Ribonuclease 3 from Psychromonas ingrahamii posed a mixed chemical problem at this site on its double-stranded RNA-binding (DRBM) domain. A binder had to cover hydrophobic side chains on exposed strands while accommodating a polar loop and two positively charged arginines on a helix.

Target sequence: DPKTRLQEHLQSRKQPLPIYEVLEIKGEAHNQRFTMSCSIDGLKSVQGQGTSRRKAEQIAANKMLDSLSG

Starting nanobody (VHH): QVQLQESGGGLVQAGGSLRLSCAVSGSISNILLTDWYRQAPGKQRELVASLTDLGNIEYADSVKGRFTITRDNAKNTVYLQMNSLKPEDTAVYYCHAIRKSLYRPGKLENYWGQGTQVTVSS

Here is the predicted structure of the unmutated complex.
């Protein structure tokens, strides 16, 4: 689970935990889309989009993990 | 502005049920979702259940099958039915809503209730 992996990564480096916020909700009934931000205080902010808040957060967390390793 | 007032918390034995209510008042047009969060002592606040204006529903894995979020549009009230309660469910439960800003296009406003204590004894 990318959210858990990101949390563990940050904790091992004594960094602040990520904050997830809803940036946008759009679409029709039964097909709504969520844009979520994933922010680490003092470091970075990235975004993910998905058909649920949970999926959008997972995408954002993966993007954050990738940016922290590259 | 939007006001959120929670009610229905209390002390209940494990295995019992409670129904929380979140009465929503004020400028309630453009509310995009209403959520329940909870915060146990020493833990971070976590999302419990979410209901969008178009009917999309999500639950935390820890409560699936036991909790149900519903809305009564005539009363502008969102409910959290909590069944099969466990001591781990002990927390302050917060109602939360997201609305489109009337003053800043494309921006969202977040509103929180004051919280209601739920205590589940073993």
């Amino acid at each position: 689970d990318p959210k858990t992996r990101l949390q563990e990564h940050l904790q091992s480096r004594k960094q602040p935990l990520p904050i997830y916020e809803v940036l946008e909700i759009k679409g029709e009934a039964h097909n709504q889309r969520f844009t979520m931000s994933c922010s680490i205080d003092g470091l970075k902010s990235v975004q993910g989009q998905g058909t649920s808040r949970r999926k959008a957060e997972q995408i954002a967390a993966n993007k954050m993990l990738d940016s922290l390793s590259g | 502005q939007v006001q959120l007032q929670e009610s229905g918390g209390g002390l209940v034995q494990a295995g019992g049920s409670l129904r929380l209510s979140c009465a929503v008042s004020g400028s309630i047009s453009n509310i995009l979702l209403t959520d329940w969060y909870r915060q146990a002592p020493g833990k971070q606040r976590e999302l419990v259940a979410s209901l969008t204006d178009l009917g999309n529903i999500e639950y935390a894995d820890s409560v699936k099958g036991r909790f149900t979020i519903t809305r009564d549009n005539a009363k502008n009230t969102v409910y959290l039915q909590m069944n099969s309660l466990k001591p781990e469910d002990t927390a302050v439960y917060y109602c939360h809503a997201i609305r489109k800003s009337l003053y800043r296009p494309g921006k969202l406003e977040n509103y929180w209730g004051q919280g209601t204590q739920v205590t589940v004894s073993s």

All structures were computed, and each effect on binding was judged from a prediction model's rating of the interface rather than measured. Numbering ran sequentially along each chain, without an antibody scheme, and all mutations were in the binder.

## Round 1: L54Y and N110K

L54Y replaced a CDR2 leucine that lay against target E28, A29 and Q32, and N110K replaced a CDR3 asparagine with no lasting contact. Predicted affinity rose, and the variant became the running best.

Y54 covered the same loop, while K110 formed a hydrogen bond to the backbone of target V22. Binder Q44 gained one to the backbone of target L17, although binder T52 and E58 lost some packing. Lysine's reach and tyrosine's broad ring may both have helped, but their effects were not separated.

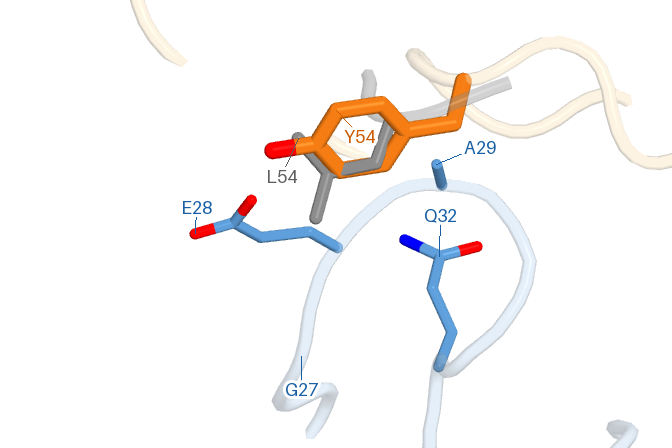
L54Y beside target G27, E28, A29 and Q32, with the old side chain gray, the new one orange and target residues blue. These views use one predicted model apiece and draw its polar contacts as dashes; a bond that most other predictions lack is treated as absent in the text.

## Round 2: S50R, Y54S and I98T

Binder S50 had hydrogen-bonded to target R53, Y54 had covered the target loop, and I98 had rested on target V22. With all three mutated, the design was a far poorer predicted binder and was dropped.

No reliable complex emerged. Placing an arginine near target R53 could have caused repulsion, and the two smaller side chains probably gave up packing.

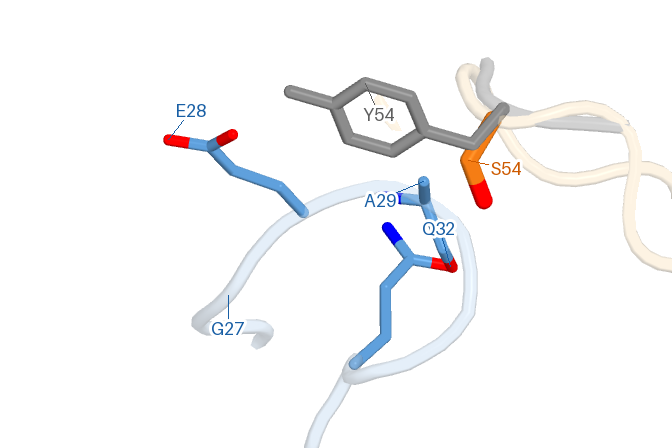
Y54S, overlaid on the earlier pose, near target G27, E28, A29 and Q32.

## Round 3: D53Q

D53Q neutralized a CDR2 aspartate that only grazed target Q32. The modelled interaction got stronger, and the mutation was kept.

Glutamine made equally marginal contact, and binder Q44 lost its hydrogen bond to target L17, so the contacts did not explain the gain. Removing a negative charge near the loop bearing target E28 was one possible cause.

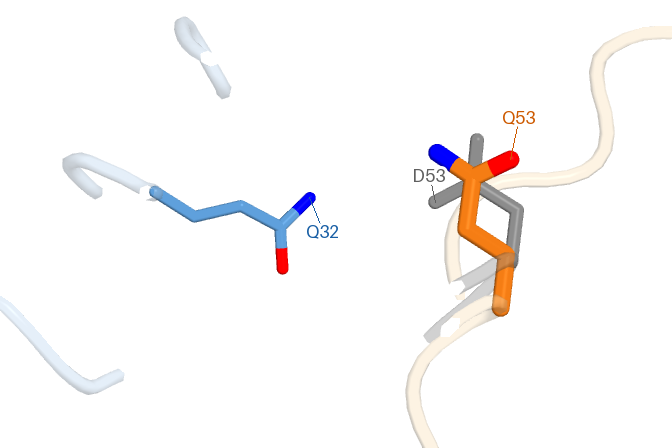
D53Q next to target Q32.

## Round 4: Y54I, N56S and E58W

These mutations replaced the loop-covering Y54, an N56 that skimmed target A29, H30 and Q32, and an E58 that hydrogen-bonded to the backbone of target R53 and R54. Predicted affinity fell sharply, and the running best stood.

The binder could not be placed with confidence. Tryptophan lacks a carboxylate to accept backbone hydrogen bonds, a plausible cost, though the other mutations may have contributed.

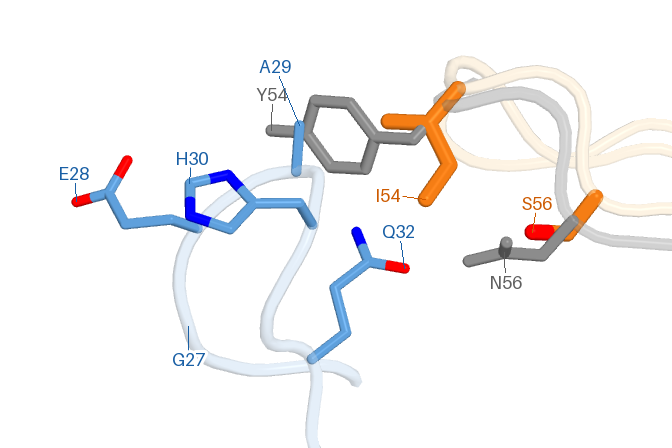
Y54I and N56S by target G27, E28, A29, H30 and Q32.

## Round 5: S50Y and Y54W

S50Y enlarged the serine bonded to target R53, and Y54W enlarged the ring on the target loop. The pair was far inferior by the score and was discarded.

Y50 contacted target F34 and R53, bonding to the latter's backbone, and W54 additionally reached target I25. Other contacts appeared too, but binder E58 lost its hold on target R53. The extra bulk may have disturbed a polar arrangement worth more than the added packing.

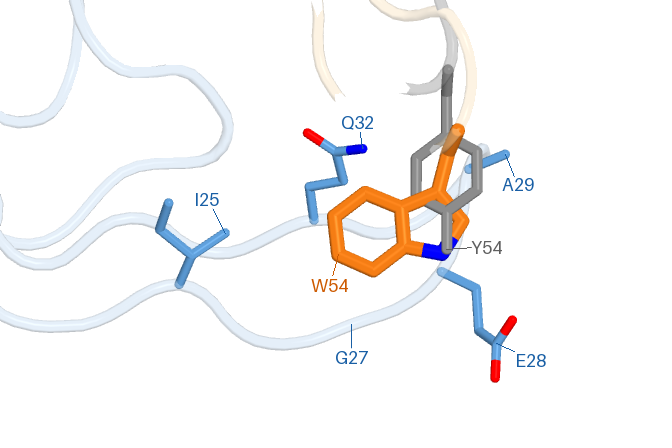
Y54W with target I25, G27, E28, A29 and Q32.

## Round 6: T34L

T34L changed a CDR1 threonine that had no consistent target contact. Predicted affinity stayed about level, so the mutation was not adopted. Leucine did not engage the target either, which probably explained the indifference.

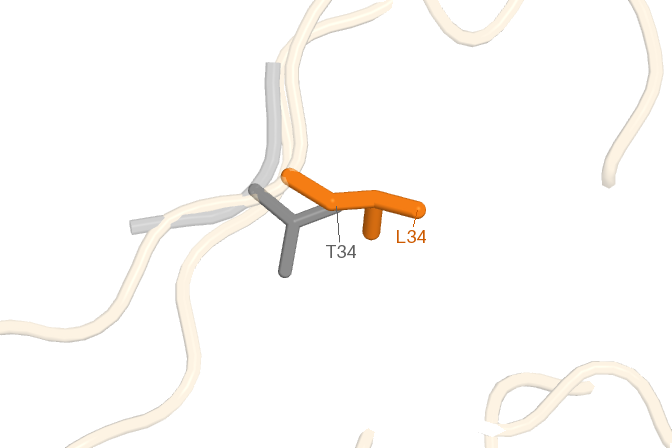
T34L, with no target residue close enough to draw.

## Round 7: N30S, I31M, K100S and L102P

These mutations altered two residues in CDR1 and two in CDR3, none in steady contact with the target. The result was a better predicted binder, and all four were carried forward.

The new residues also stayed off the target, leaving no explanation in the contacts. An effect on loop shape or stiffness was conceivable.

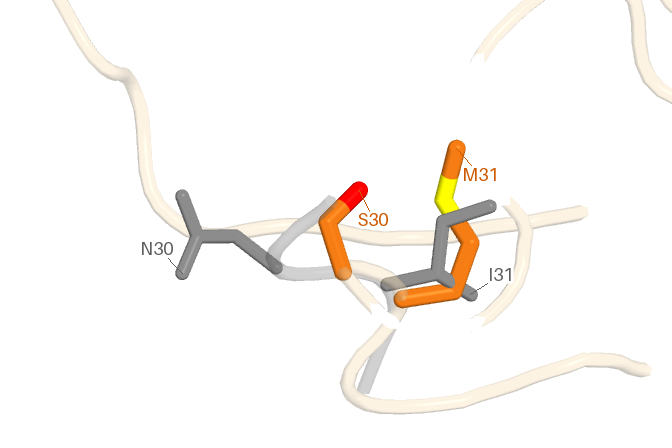
N30S and I31M, with no target residue within drawing range.

## Round 8: Y54L and K110N

Y54L and K110N restored the starting residues, removing the tyrosine on the target loop and the lysine bonded to target V22. The modelled interaction got much weaker, so Y54 and K110 stayed.

L54 touched the same loop residues, but N110 lost the backbone bond. Binder L32 also left target I25, and binder S50 lost its bond to target R53. New hydrogen bonds from binder T52 and N56 to target Q32 apparently could not compensate. This supported round 1 without separating the two positions.

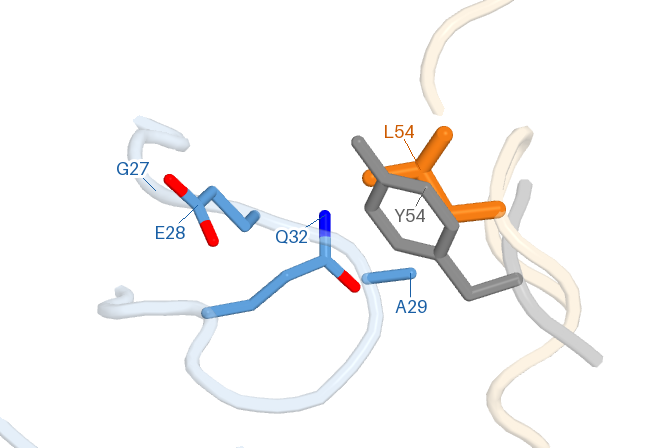
Y54L against target G27, E28, A29 and Q32.

## Round 9: L33M, Y54H and K110R

L33M changed a leucine nestled against target I25 and F34, while Y54H and K110R changed the partners of the target loop and target V22. Predicted affinity was lower, and the running best held.

M33 additionally reached target R53, and R110 preserved the backbone bond, but H54 no longer touched target E28. Reduced loop coverage was the visible loss, though not a proven cause.

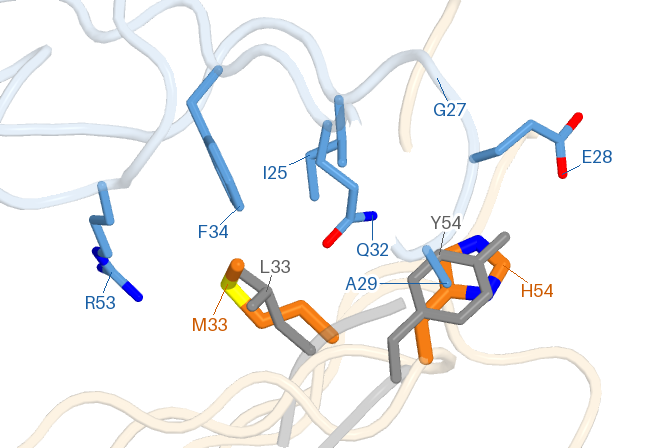
Y54H and L33M among target I25, E28, A29, Q32, F34 and R53.

## Round 10: L32K, Y54F and E58Y

Before these mutations, binder L32 leaned on target I25, Y54 on the target loop, and E58 bonded to the backbone of both target arginines. The variant proved far inferior by the score and was set aside.

The binder adopted a different pose. K32 and F54 had no stable contacts, while Y58 lay against target F34 and R53 and hydrogen-bonded to the latter. Losing the glutamate may have released an anchor that set the orientation.

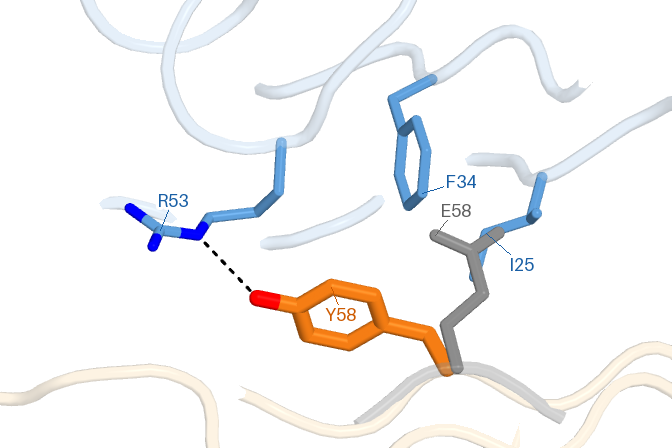
E58Y near target I25, F34 and R53, with the old binder overlaid on the new pose.

## Round 11: L32V, Q53T and I98M

L32V shortened the side chain on target I25, Q53T changed one brushing target Q32, and I98M changed one on target V22. Predicted affinity fell steeply, and none was kept.

V32 scarcely reached target I25, T53 lost contact, and M98 still met target V22. Looser hydrophobic fit along the strands was a possible reason, although the contact changes looked modest for so large a drop.

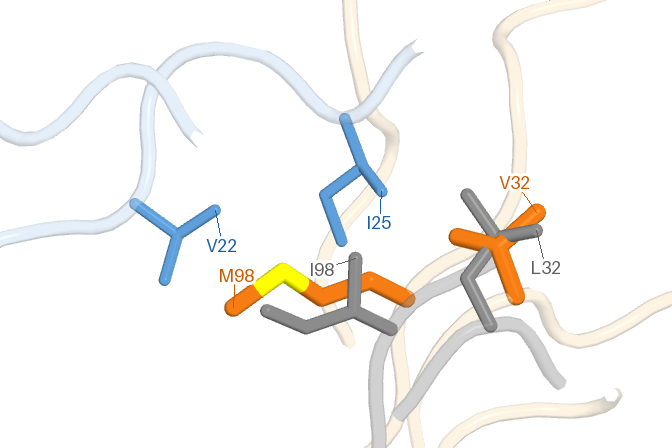
I98M and L32V with target V22 and I25.

## Round 12: L33F, D35A and E58D

Binder L33 had sat against target I25 and F34, D35 had formed a salt bridge with target R53, and E58 had bonded to the target helix backbone. Mutating them gave a much poorer predicted binder, which was rejected.

The prediction settled on no trustworthy pose. Alanine could not form the salt bridge, and the shorter aspartate may have fallen short of the backbone.

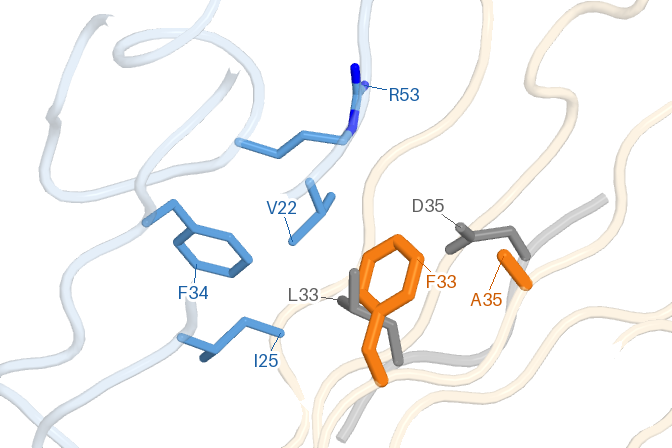
L33F and D35A near target V22, I25, F34 and R53.

## Round 13: L32I, L33Y, E58W and L108E

Three leucines were mutated along with the helix-binding E58: L32 on target I25, L33 on target I25 and F34, and L108 on target V22 and L23. The modelled interaction became far weaker, leaving the running best unchanged.

The placement was too uncertain to read contacts. Likely liabilities included a charge facing hydrophobic strand residues and the missing carboxylate at binder position 58.

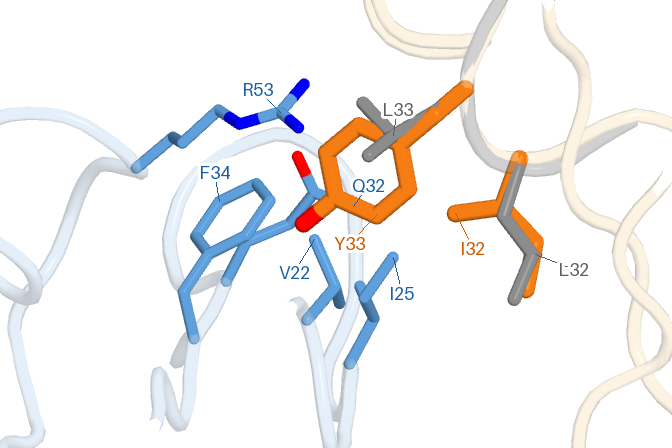
L33Y and L32I, overlaid on the earlier pose, with target V22, I25, Q32, F34 and R53.

## Round 14: D35Q and T52F

D35Q neutralized the partner of target R53, and T52F enlarged a threonine that lightly touched target Q32 and F34. Predicted affinity was far lower, and the pair was dropped.

No dependable binding mode was found. Loss of the salt bridge, crowding by phenylalanine, or both could have been responsible.

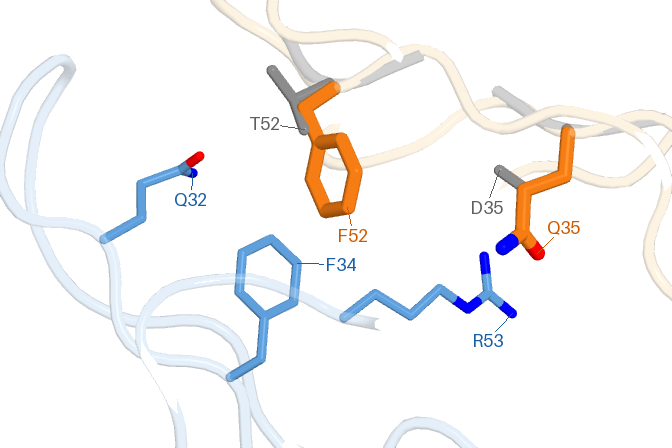
T52F and D35Q, overlaid on the earlier pose, with target Q32, F34 and R53.

## Round 15: T52R and L108G

T52R replaced the same threonine near target Q32 and F34, and L108G removed the side chain lying on target V22 and L23. By the score, this design was greatly inferior, and it went no further.

Its pose remained unresolved. Glycine presumably sacrificed strand packing, while arginine may have been too bulky at binder position 52.

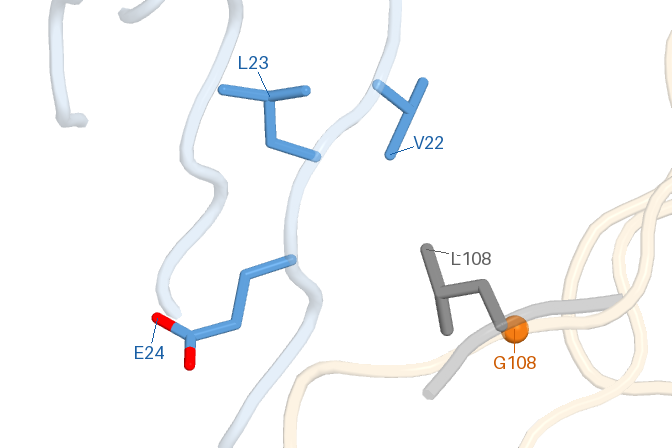
L108G, overlaid on the earlier pose, beside target V22, L23 and E24.

## Round 16: L32K, T34L and I57A

L32K replaced the leucine on target I25, while T34L and I57A changed residues without persistent contacts. Predicted affinity rose, making this the running best.

K32 still lay against target I25, probably through its hydrocarbon stem. L34 and A57 stayed off the target, and binder L108 gained contact with target E24. The source of the gain was unclear, but L32K had also appeared in round 10: a mutation from a losing combination could still belong to a winning one.

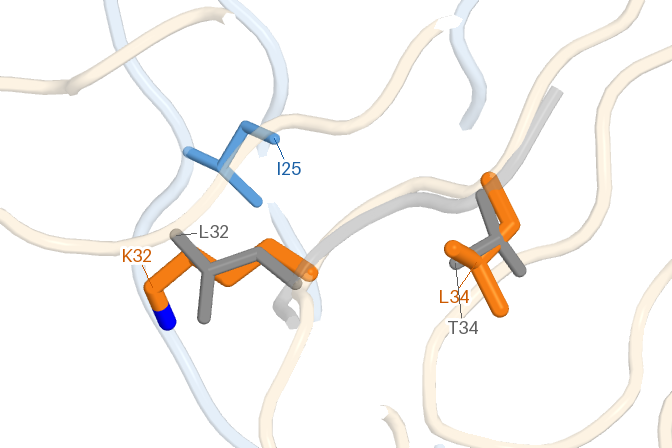
L32K and T34L with target I25.

## Round 17: Y54G and K110G

Y54G removed a ring that covered the target loop and by now hydrogen-bonded to the backbone of target A29, and K110G removed the side chain bonded to target V22. The modelled interaction got weaker, and neither mutation was retained.

G54 made a backbone-to-backbone hydrogen bond with target A29, while G110 had no steady contact. Binder E58 lost its bond to target R53 but gained one to target S52. New packing by binder Q53 and L108 apparently did not make up for the missing side chains.

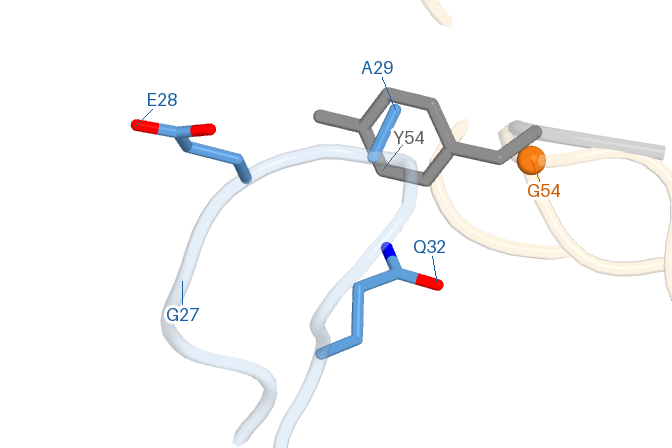
Y54G by target G27, E28, A29 and Q32.

## What the predictions favored

The round 16 design was best overall, a far better predicted binder than the start, with a confidently modelled interface. It carried N30S, I31M, L32K, T34L, D53Q, L54Y, I57A, K100S, L102P and N110K.

Final sequence: QVQLQESGGGLVQAGGSLRLSCAVSGSISSMKLLDWYRQAPGKQRELVASLTQYGNAEYADSVKGRFTITRDNAKNTVYLQMNSLKPEDTAVYYCHAIRSSPYRPGKLEKYWGQGTQVTVSS

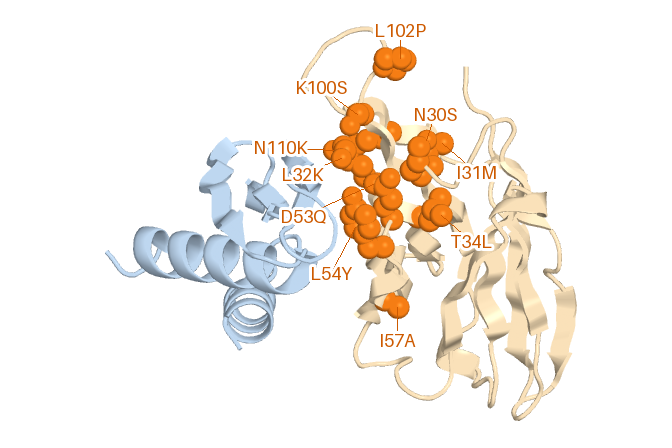
The final complex, with the target pale blue, the binder pale orange and side chains differing from the start as orange spheres.

At the target helix, the predictions favored acidic and polar partners. Binder D35 and D61 formed salt bridges with target R53 and R54, respectively, and binder E58 bonded to their backbone. Binder Y37 and S50 added hydrogen bonds to target R53, with binder L47 packed alongside.

Along the target strands, they favored aliphatic surface: binder L33 on target I25 and F34, binder I98 and L108 on target V22, and leucine or lysine at binder position 32 to reach target I25. They also preferred binder Y54 over the target loop together with K110 reaching the backbone of target V22, and glutamine over aspartate at binder position 53.

The predictions disfavored designs that replaced binder D35, Y54 or E58, added bulk at binder positions 50 or 52, or stripped the hydrophobic side chain from position 108. Those mutations always came in combinations, so each individual warning remained an inference.